Fitting an antibody to the active-site face of thioredoxin

How does an antibody grip a surface that mixes greasy side chains, exposed backbone and charges of both signs? That is the problem posed by this thioredoxin, a small redox protein from the moth and butterfly group Obtectomera. Our binder is an antibody Fv, and numbering runs sequentially along each chain.

The target: MRIEQGYHPSSNTMAIHIKDAEDLKNRLTEAGEKLVVIDFMATWCGPCKMIGPKLEEMAGEMADSIVVLKVDVDECEDIATEYNINSMPTFVFVKSNKKLEEFAGANVDKLRQTILKHK

The starting binder: VH: EVQLQESGPSLVKPSQTLSLTCSVTGVPIADFDLNWIRKFPGNKFEYMGYIDDDGDIYYNPSLKSRISFTRDTSKNQFYLKLNSVTTEDTATYYCAISSGDIWGAGTTVTVSS VL: DVVMTQSPVSLPVSLGDQASISCRSSQSLTNSKGKSHLHWFLQKPGQSPKLLIYKARWGASGVPDRFSGSGSGTDFTFKISRVEAEDLGVYFCFQIYQLPLTFGGGTKLEIK

A model of the two together, with the target as the first chain:
Amino acid sequence: MRIEQGYHPSSNTMAIHIKDAEDLKNRLTEAGEKLVVIDFMATWCGPCKMIGPKLEEMAGEMADSIVVLKVDVDECEDIATEYNINSMPTFVFVKSNKKLEEFAGANVDKLRQTILKHK
Amino acid sequence: EVQLQESGPSLVKPSQTLSLTCSVTGVPIADFDLNWIRKFPGNKFEYMGYIDDDGDIYYNPSLKSRISFTRDTSKNQFYLKLNSVTTEDTATYYCAISSGDIWGAGTTVTVSS
Amino acid sequence: DVVMTQSPVSLPVSLGDQASISCRSSQSLTNSKGKSHLHWFLQKPGQSPKLLIYKARWGASGVPDRFSGSGSGTDFTFKISRVEAEDLGVYFCFQIYQLPLTFGGGTKLEIK
Repeated sequence: MRIEQGYHPSSNTMAIHIKDAEDLKNRLTEAGEKLVVIDFMATWCGPCKMIGPKLEEMAGEMADSIVVLKVDVDECEDIATEYNINSMPTFVFVKSNKKLEEFAGANVDKLRQTILKHK
Repeated sequence: EVQLQESGPSLVKPSQTLSLTCSVTGVPIADFDLNWIRKFPGNKFEYMGYIDDDGDIYYNPSLKSRISFTRDTSKNQFYLKLNSVTTEDTATYYCAISSGDIWGAGTTVTVSS
Repeated sequence: DVVMTQSPVSLPVSLGDQASISCRSSQSLTNSKGKSHLHWFLQKPGQSPKLLIYKARWGASGVPDRFSGSGSGTDFTFKISRVEAEDLGVYFCFQIYQLPLTFGGGTKLEIK
């Protein structure tokens, strides 16, 4: 049914789509000292579809300093629960396995400023 | 910022065709499902249908013989035509993106002789 | 068509109270993966409808965390943990599981 399909993820390779909790753990370790931006999203979330490409553009511009991980809450509900995610989109900022900040909502300017603050 | 704005006549006579325009800013409409929804007096909403990002169309069967949708992606506009209106078509008409993520402000249409 | 029934029709509250609204469907809105296809929105007088809750439980962008949703199958609940003056208006559920999409009749949240 068309309505249930929702937003289809971009095929852009600038962001990493997380498969499960073990994958997330490995990606956080692999990021080293880079800033990790975790984008909690869903394919049926319009604002997620609107801000996602802008975050991917930032990832390309700052590839030396940031890593973007996408977590689909329908595929990875256990990760969303662990991070206490209840709204879409939510961005969590991590460096060296330490959570620095999070915020909810599709605010591009806030997203950019928060990345610049922590990178 | 994404914004939707409905426009068209506020008064239409019975048996005429109602034509409405949804103008969208902030995103290209080609990338989203676009919906028409109307609200009758008494807080009763009725889903009229959609045109999806591929241009495929669904019409509510209750309206199927009377309704058509088109869009113009170069103008970023989405259109409704409803034929052979009666007083029962008096409602506020809304356009909305996706599954109701963002709605327009609505335009009230009265069908009266 | 899926029939959506909301209760109560009117919900008088004092500021700071918890509010709870029920929505019931004539058939299950929950798919085989356990995902419930029901949204909640608010319409304030003279304003556009504003989506509050996706898929029974997920908050929409810009929606305060005092709004929450729960339920599955045919029974769904929307809650406001502490009502503020800006929360007054008419709340609607609608199902996105089966075309045509269908809506509850609304619950008016008002000051007693």

All the structures and binding changes we will discuss come from computation, and none has been measured.

At the start, the second light-chain loop, CDR-L2, lies against target W44 and the loop from N86 to M88. The heavy chain meets the target helix carrying G46, P47, K49 and M50, while light-chain K35 pairs with target D74 and E77. Both chains also reach the target's N-terminal tail. Each step makes a few swaps in the best design so far, the incumbent.

Step 1. We swap F to E at heavy-chain position 32, Y to H at light-chain 54 and W to P at light-chain 58. The phenylalanine rests on target K49 and M50, the tyrosine on W44 and C45, and the tryptophan on W44, V73, A80, N86 and M88. The prediction flags a large affinity loss. No reliable pose emerges. Removing so much aromatic surface is a plausible cause, but we cannot apportion blame.

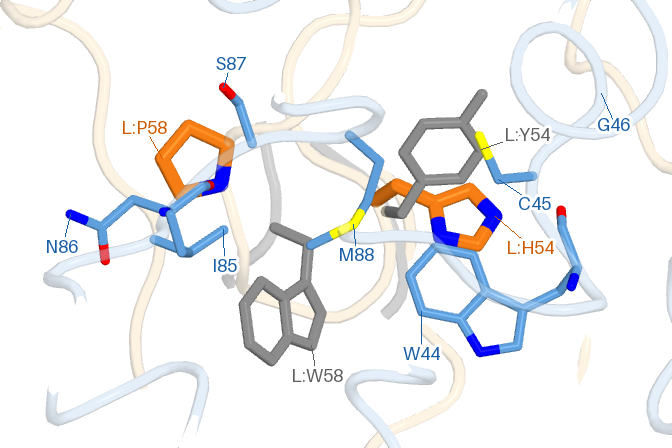
Light-chain W to P at 58 and Y to H at 54, laid onto the earlier pose near target W44, C45 and M88, with old side chains gray, new ones orange and target residues blue. Here and below, any dashes link polar atoms that lie close in one sampled model; the text goes by what most predictions agree on, which may be fewer bonds.

Step 2. In the light chain, we swap S to T at position 36 and A to F at 60. The serine has no lasting contact, and the alanine grazes target S87 and M88. Predicted binding improves, and this becomes the incumbent. The new ring lies on target P47, a favorable pairing that probably explains the gain, since the threonine stays uninvolved. Light-chain Y54 and R57 gain hydrogen bonds to the backbone of target G46 and I85, respectively, though the arginine's salt bridge to target E77 goes, as does light-chain L99's contact with target I3.

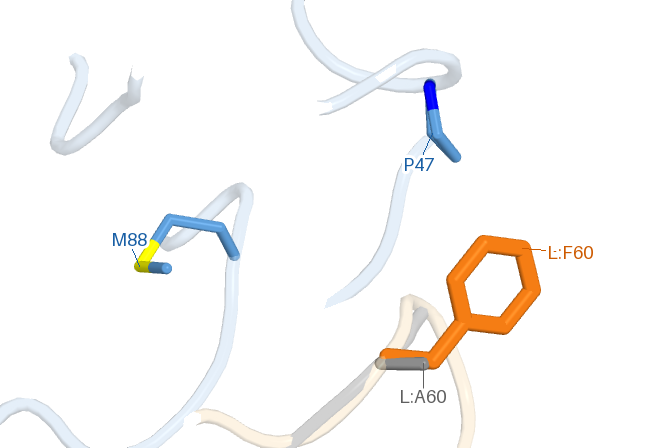
Light-chain A to F at 60, beside target P47 and M88.

Step 3. We swap D to E at heavy-chain position 53, S to T at heavy-chain 99 and N to D at light-chain 31. Only the old aspartate reaches the target, brushing K49. Against the incumbent, these swaps raise predicted affinity, and all are carried forward. The glutamate forms a salt bridge with target K49, presumably because its extra methylene brings the charges together. The other two make no steady contact.

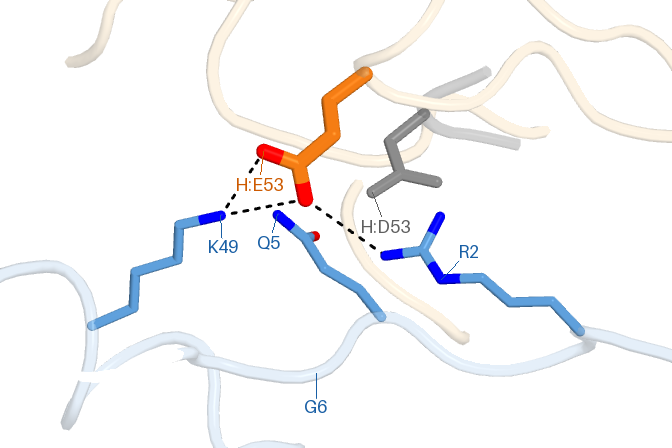
Heavy-chain D to E at 53, with target R2, Q5 and K49.

Step 4. We swap T to I at heavy-chain position 99, which has no steady partner, and G to Q at light-chain 59, which hydrogen-bonds backbone to backbone with target N86 and M88. The calculation flags an affinity loss, so the incumbent stays. The glutamine keeps those bonds and adds packing against target N86 and S87, while the isoleucine finds no partner. These contacts do not explain the loss.

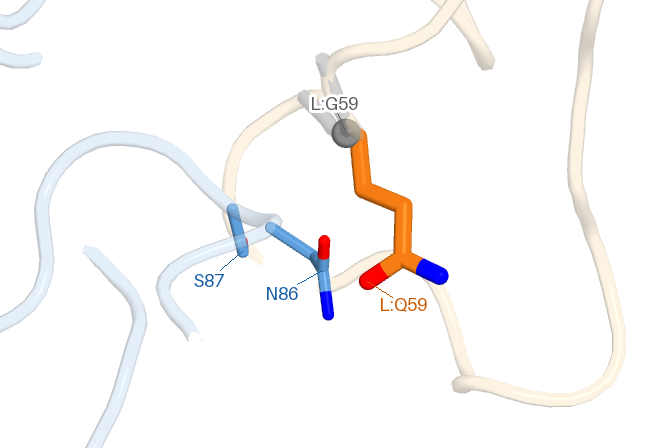
Light-chain G to Q at 59, beside target N86 and S87.

Step 5. In the heavy chain, we swap S to V at position 98, which skims target G46, and T to A at 99, which lacks a steady contact. Predicted binding remains comparable, and we keep the incumbent. The valine only brushes target W44 and G46, and the alanine engages nothing, so the interface seems little changed.

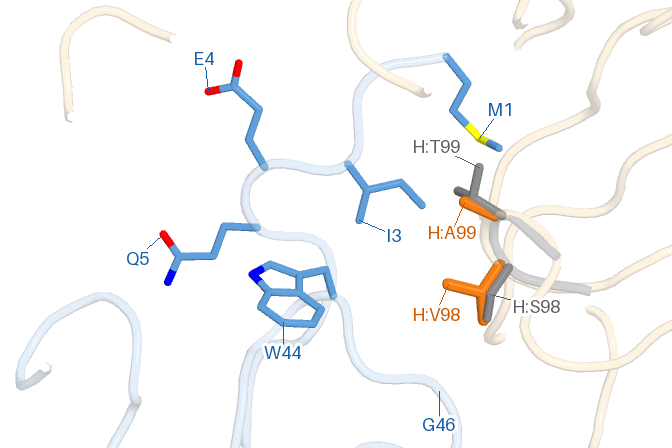
Heavy-chain S to V at 98 and T to A at 99, with target E4, W44 and G46.

Step 6. We swap F to H at heavy-chain position 32 and R to G at light-chain 57. The phenylalanine covers target K49 and M50, and the arginine hydrogen-bonds to target N86 and the I85 backbone. With the incumbent as baseline, this sharply lowers predicted affinity. The pose becomes uncertain. Histidine may be too polar for the methionine, and glycine cannot supply the arginine's side-chain bonds, so either could be responsible.

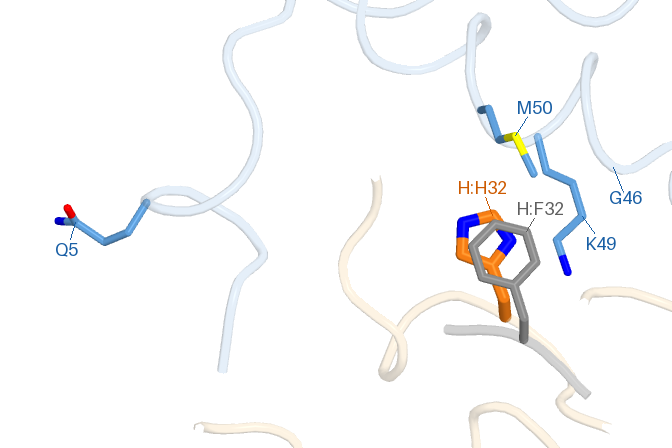
Heavy-chain F to H at 32, near target K49 and M50.

Step 7. In the light chain, we swap K to R at position 55 and W to V at 58. Both old residues lean on target W44, and the tryptophan also meets target V73, I85, N86 and M88. The prediction flags a large affinity loss, with no dependable pose. Arginine keeps the charge, so suspicion falls mainly on valine, probably too small to span this patch.

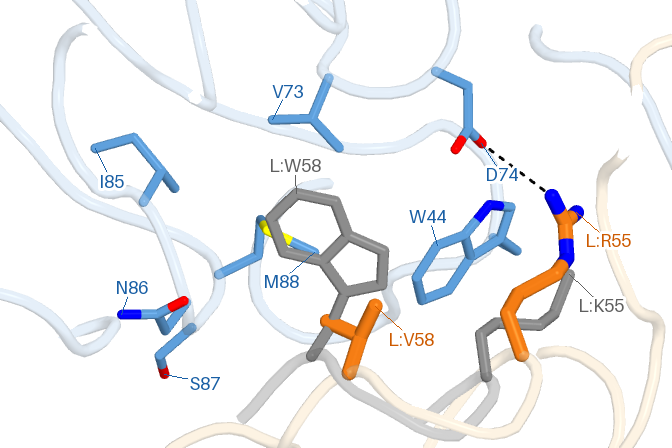
Light-chain W to V at 58 and K to R at 55, with target W44, V73 and M88.

Step 8. In the heavy chain, we swap E to D at position 53, the salt-bridge partner of target K49, and S to L at 98, which grazes target G46. Predicted binding deteriorates badly, and the binder cannot be placed with confidence. Earlier incumbents docked with that aspartate, which suggests the leucine is too bulky here, though it is not tested alone.

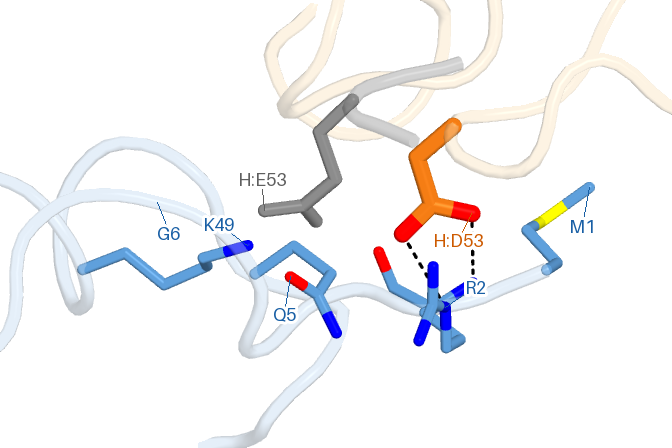
Heavy-chain E to D at 53, with target R2, Q5 and K49.

Step 9. In the light chain, we swap G to L at position 59, which pairs with the backbone of target N86 and M88, and I to L at 96, which has no steady contact. Relative to the incumbent, this lowers predicted affinity. Light-chain L59 rests on target S87 and keeps the N86 bond, but both it and light-chain S61 lose their backbone bonds to target M88. Light-chain R57 also lets go of target N86. The loop pairing apparently loosens, and new packing of heavy-chain D101 on target G46 does not compensate.

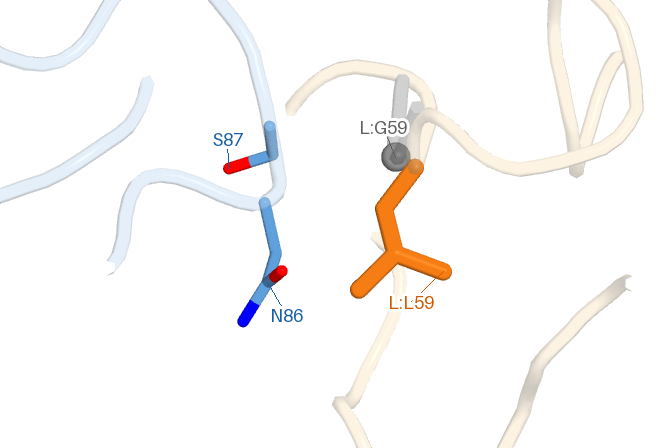
Light-chain G to L at 59, beside target N86 and S87.

Step 10. In CDR-L2, we swap R to D at position 57, G to I at 59 and S to Y at 61. Together the old residues hydrogen-bond to target I85, N86, M88 and A106, and the serine touches target P47. The calculation flags a large affinity loss. The aspartate disengages, the isoleucine bonds to target N86 and S87 but not M88, and the tyrosine lies on target P47 and G105 without the serine's bonds. Added packing seems a poor substitute for that network.

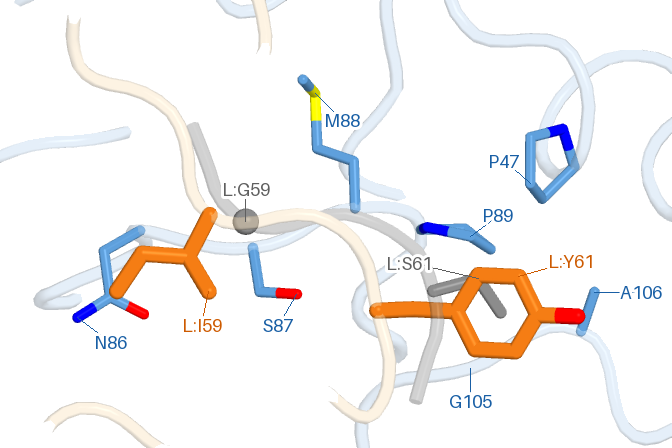
Light-chain S to Y at 61 and G to I at 59, with target P47, N86, M88 and G105.

Step 11. We swap D to V at heavy-chain position 101, which hydrogen-bonds to the target G46 backbone, and W to M at light-chain 58, on the patch around target W44 and V73. Predicted binding deteriorates steeply, leaving no trustworthy pose. Valine's side chain cannot hydrogen-bond, and methionine, although hydrophobic, lacks a broad flat ring. Both may matter.

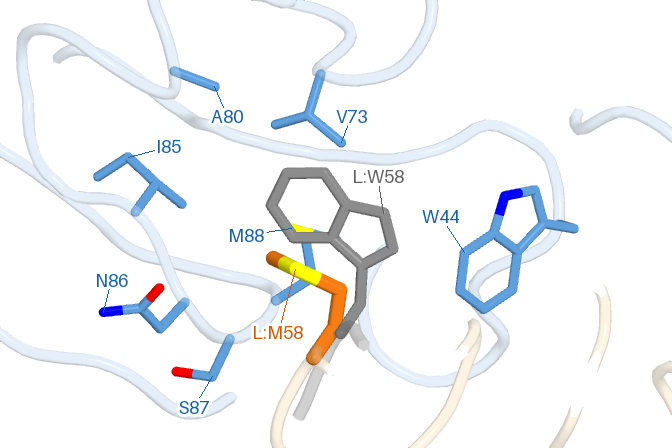
Light-chain W to M at 58, among target W44, V73, I85 and M88.

Step 12. We swap D to T at heavy-chain position 31, F to V at heavy-chain 32 and L to W at light-chain 101. The aspartate's backbone bonds to target K49, the phenylalanine covers K49 and M50, and the leucine has no steady partner. Compared with the incumbent, predicted affinity falls a long way. None of the new residues holds the target. Heavy-chain V27 also loses target M50, and heavy-chain E53 loses its salt bridge, suggesting a wider retreat from the helix.

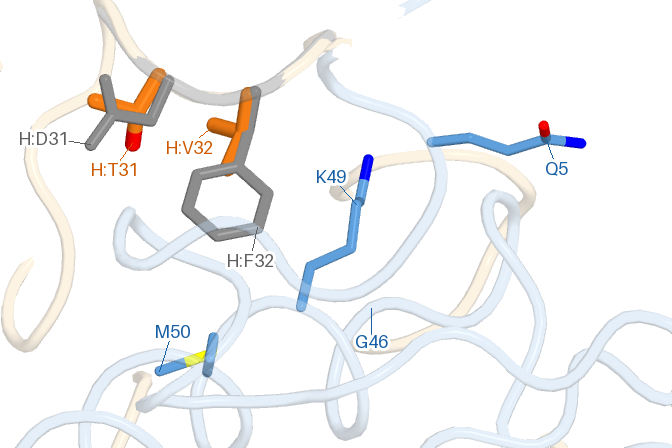
Heavy-chain F to V at 32 and D to T at 31, near target K49 and M50.

Step 13. In the light chain, we swap I to T at position 96 and Y to F at 97. Neither steadily touches the target in the incumbent. The prediction flags an affinity loss. The replacements make no steady contact either, so direct contacts offer no explanation.

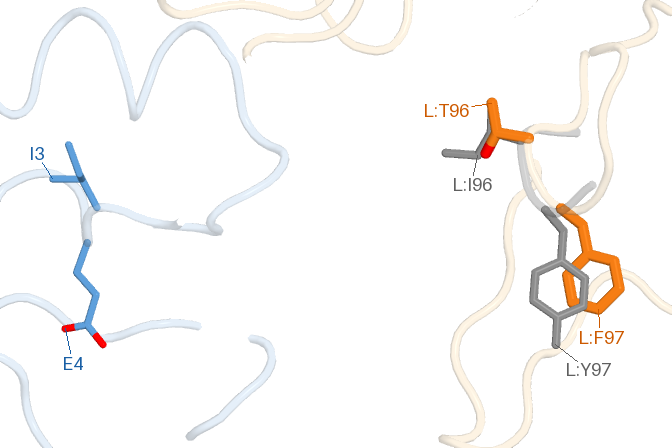
Light-chain I to T at 96 and Y to F at 97, with target I3 and E4.

Step 14. We swap S to G at heavy-chain position 98, I to T at heavy-chain 102 and L to F at light-chain 101. The serine skims target G46, the isoleucine sits against target M50, and the leucine is unengaged. Predicted binding remains comparable, so the incumbent stands. None of the new residues makes steady contact, but light-chain R57 regains its salt bridge with target E77, perhaps offsetting the lost packing.

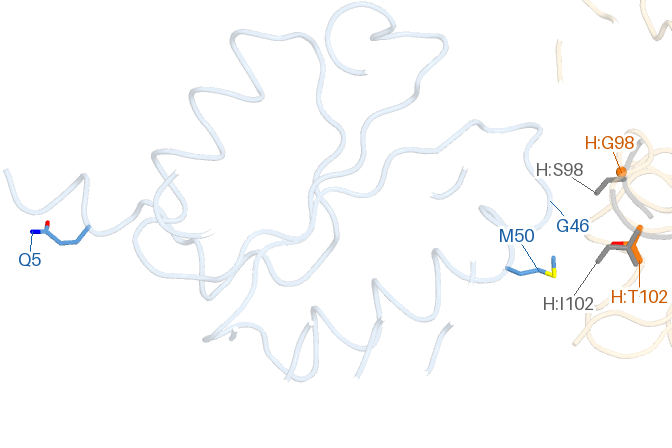
Heavy-chain S to G at 98 and I to T at 102, near target G46 and M50.

Step 15. We swap D to M at heavy-chain position 52, S to M at light-chain 61 and L to I at light-chain 101. Only the serine is engaged, touching target P47 and bonding to the M88 and A106 backbone. With the incumbent as baseline, this lowers predicted affinity. Light-chain M61 packs against target P47 and A106 but makes neither bond. That likely outweighs new contacts from light-chain R57 and W58 to target E77 and A80.

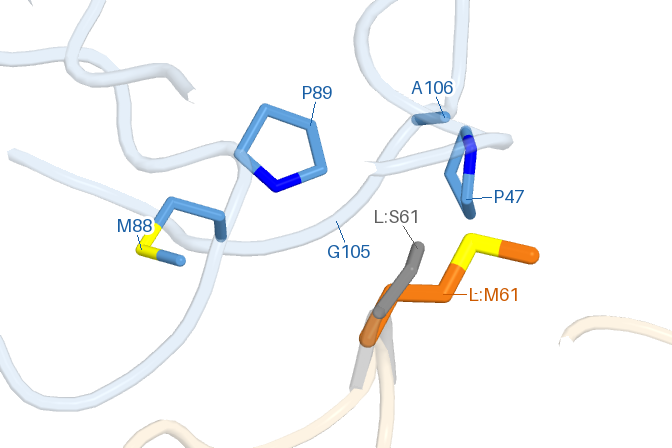
Light-chain S to M at 61, with target P47, M88 and A106.

Step 16. We swap S to A at heavy-chain position 98, which grazes target G46, and Y to F at light-chain 54, a framework residue that lies on target W44 and C45 and bonds to the G46 backbone. The calculation flags an affinity gain, giving a new incumbent. The phenylalanine gives up the hydrogen bond but extends its packing to target M88, while the alanine still only grazes G46. Each swap removes a hydroxyl, which may suit this largely nonpolar spot, but we cannot separate their effects.

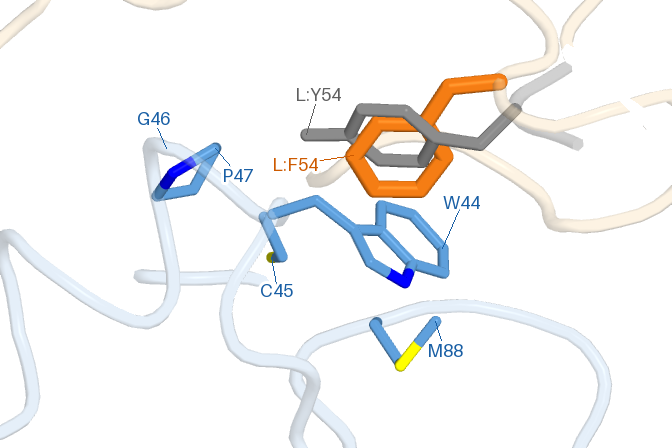
Light-chain Y to F at 54, among target W44, C45, G46 and M88.

Step 17. In the light chain, we swap R to Q at position 57, which bonds to target N86, and W to D at 58, which covers target W44, V73, I85, N86 and M88. Predicted binding deteriorates severely, and no pose is reliable. A small charged side chain facing this mostly hydrophobic patch is the likeliest cause, though the glutamine may contribute.

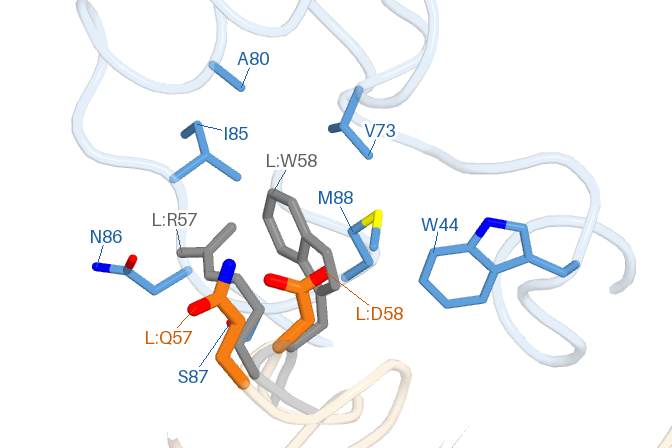
Light-chain W to D at 58 and R to Q at 57, laid onto the earlier pose near target W44, V73 and N86.

The best design is the one from step 16, predicted to bind far better than the start. It carries heavy-chain E53, A98 and T99, and light-chain D31, T36, F54 and F60.

Its sequence: VH: EVQLQESGPSLVKPSQTLSLTCSVTGVPIADFDLNWIRKFPGNKFEYMGYIDEDGDIYYNPSLKSRISFTRDTSKNQFYLKLNSVTTEDTATYYCAIATGDIWGAGTTVTVSS VL: DVVMTQSPVSLPVSLGDQASISCRSSQSLTDSKGKTHLHWFLQKPGQSPKLLIFKARWGFSGVPDRFSGSGSGTDFTFKISRVEAEDLGVYFCFQIYQLPLTFGGGTKLEIK

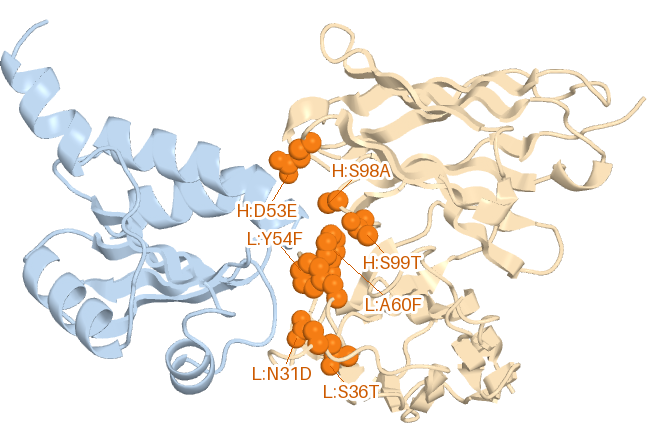
The whole final complex, with the target pale blue, the binder pale orange and side chains that differ from the start as orange spheres.

So what does this target want? The predictions favor aromatic rings on its hydrophobic patches: light-chain W58 and F54 around target W44 and M88, light-chain F60 on target P47, and heavy-chain F32 on target K49 and M50. They favor small residues at light-chain G59 and S61, where backbone meets backbone, with light-chain R57 bonding to target N86 alongside. At the edges, they favor long, complementary charges: heavy-chain E53 for target K49, and light-chain K35 for target D74 and E77.

Because the swaps come in groups, the warnings are inferences. Still, the predictions argue against replacing light-chain W58 or heavy-chain F32, adding bulk at light-chain 59 or 61, or putting something as large as leucine at heavy-chain 98. They favor extra packing that leaves the backbone pairing intact.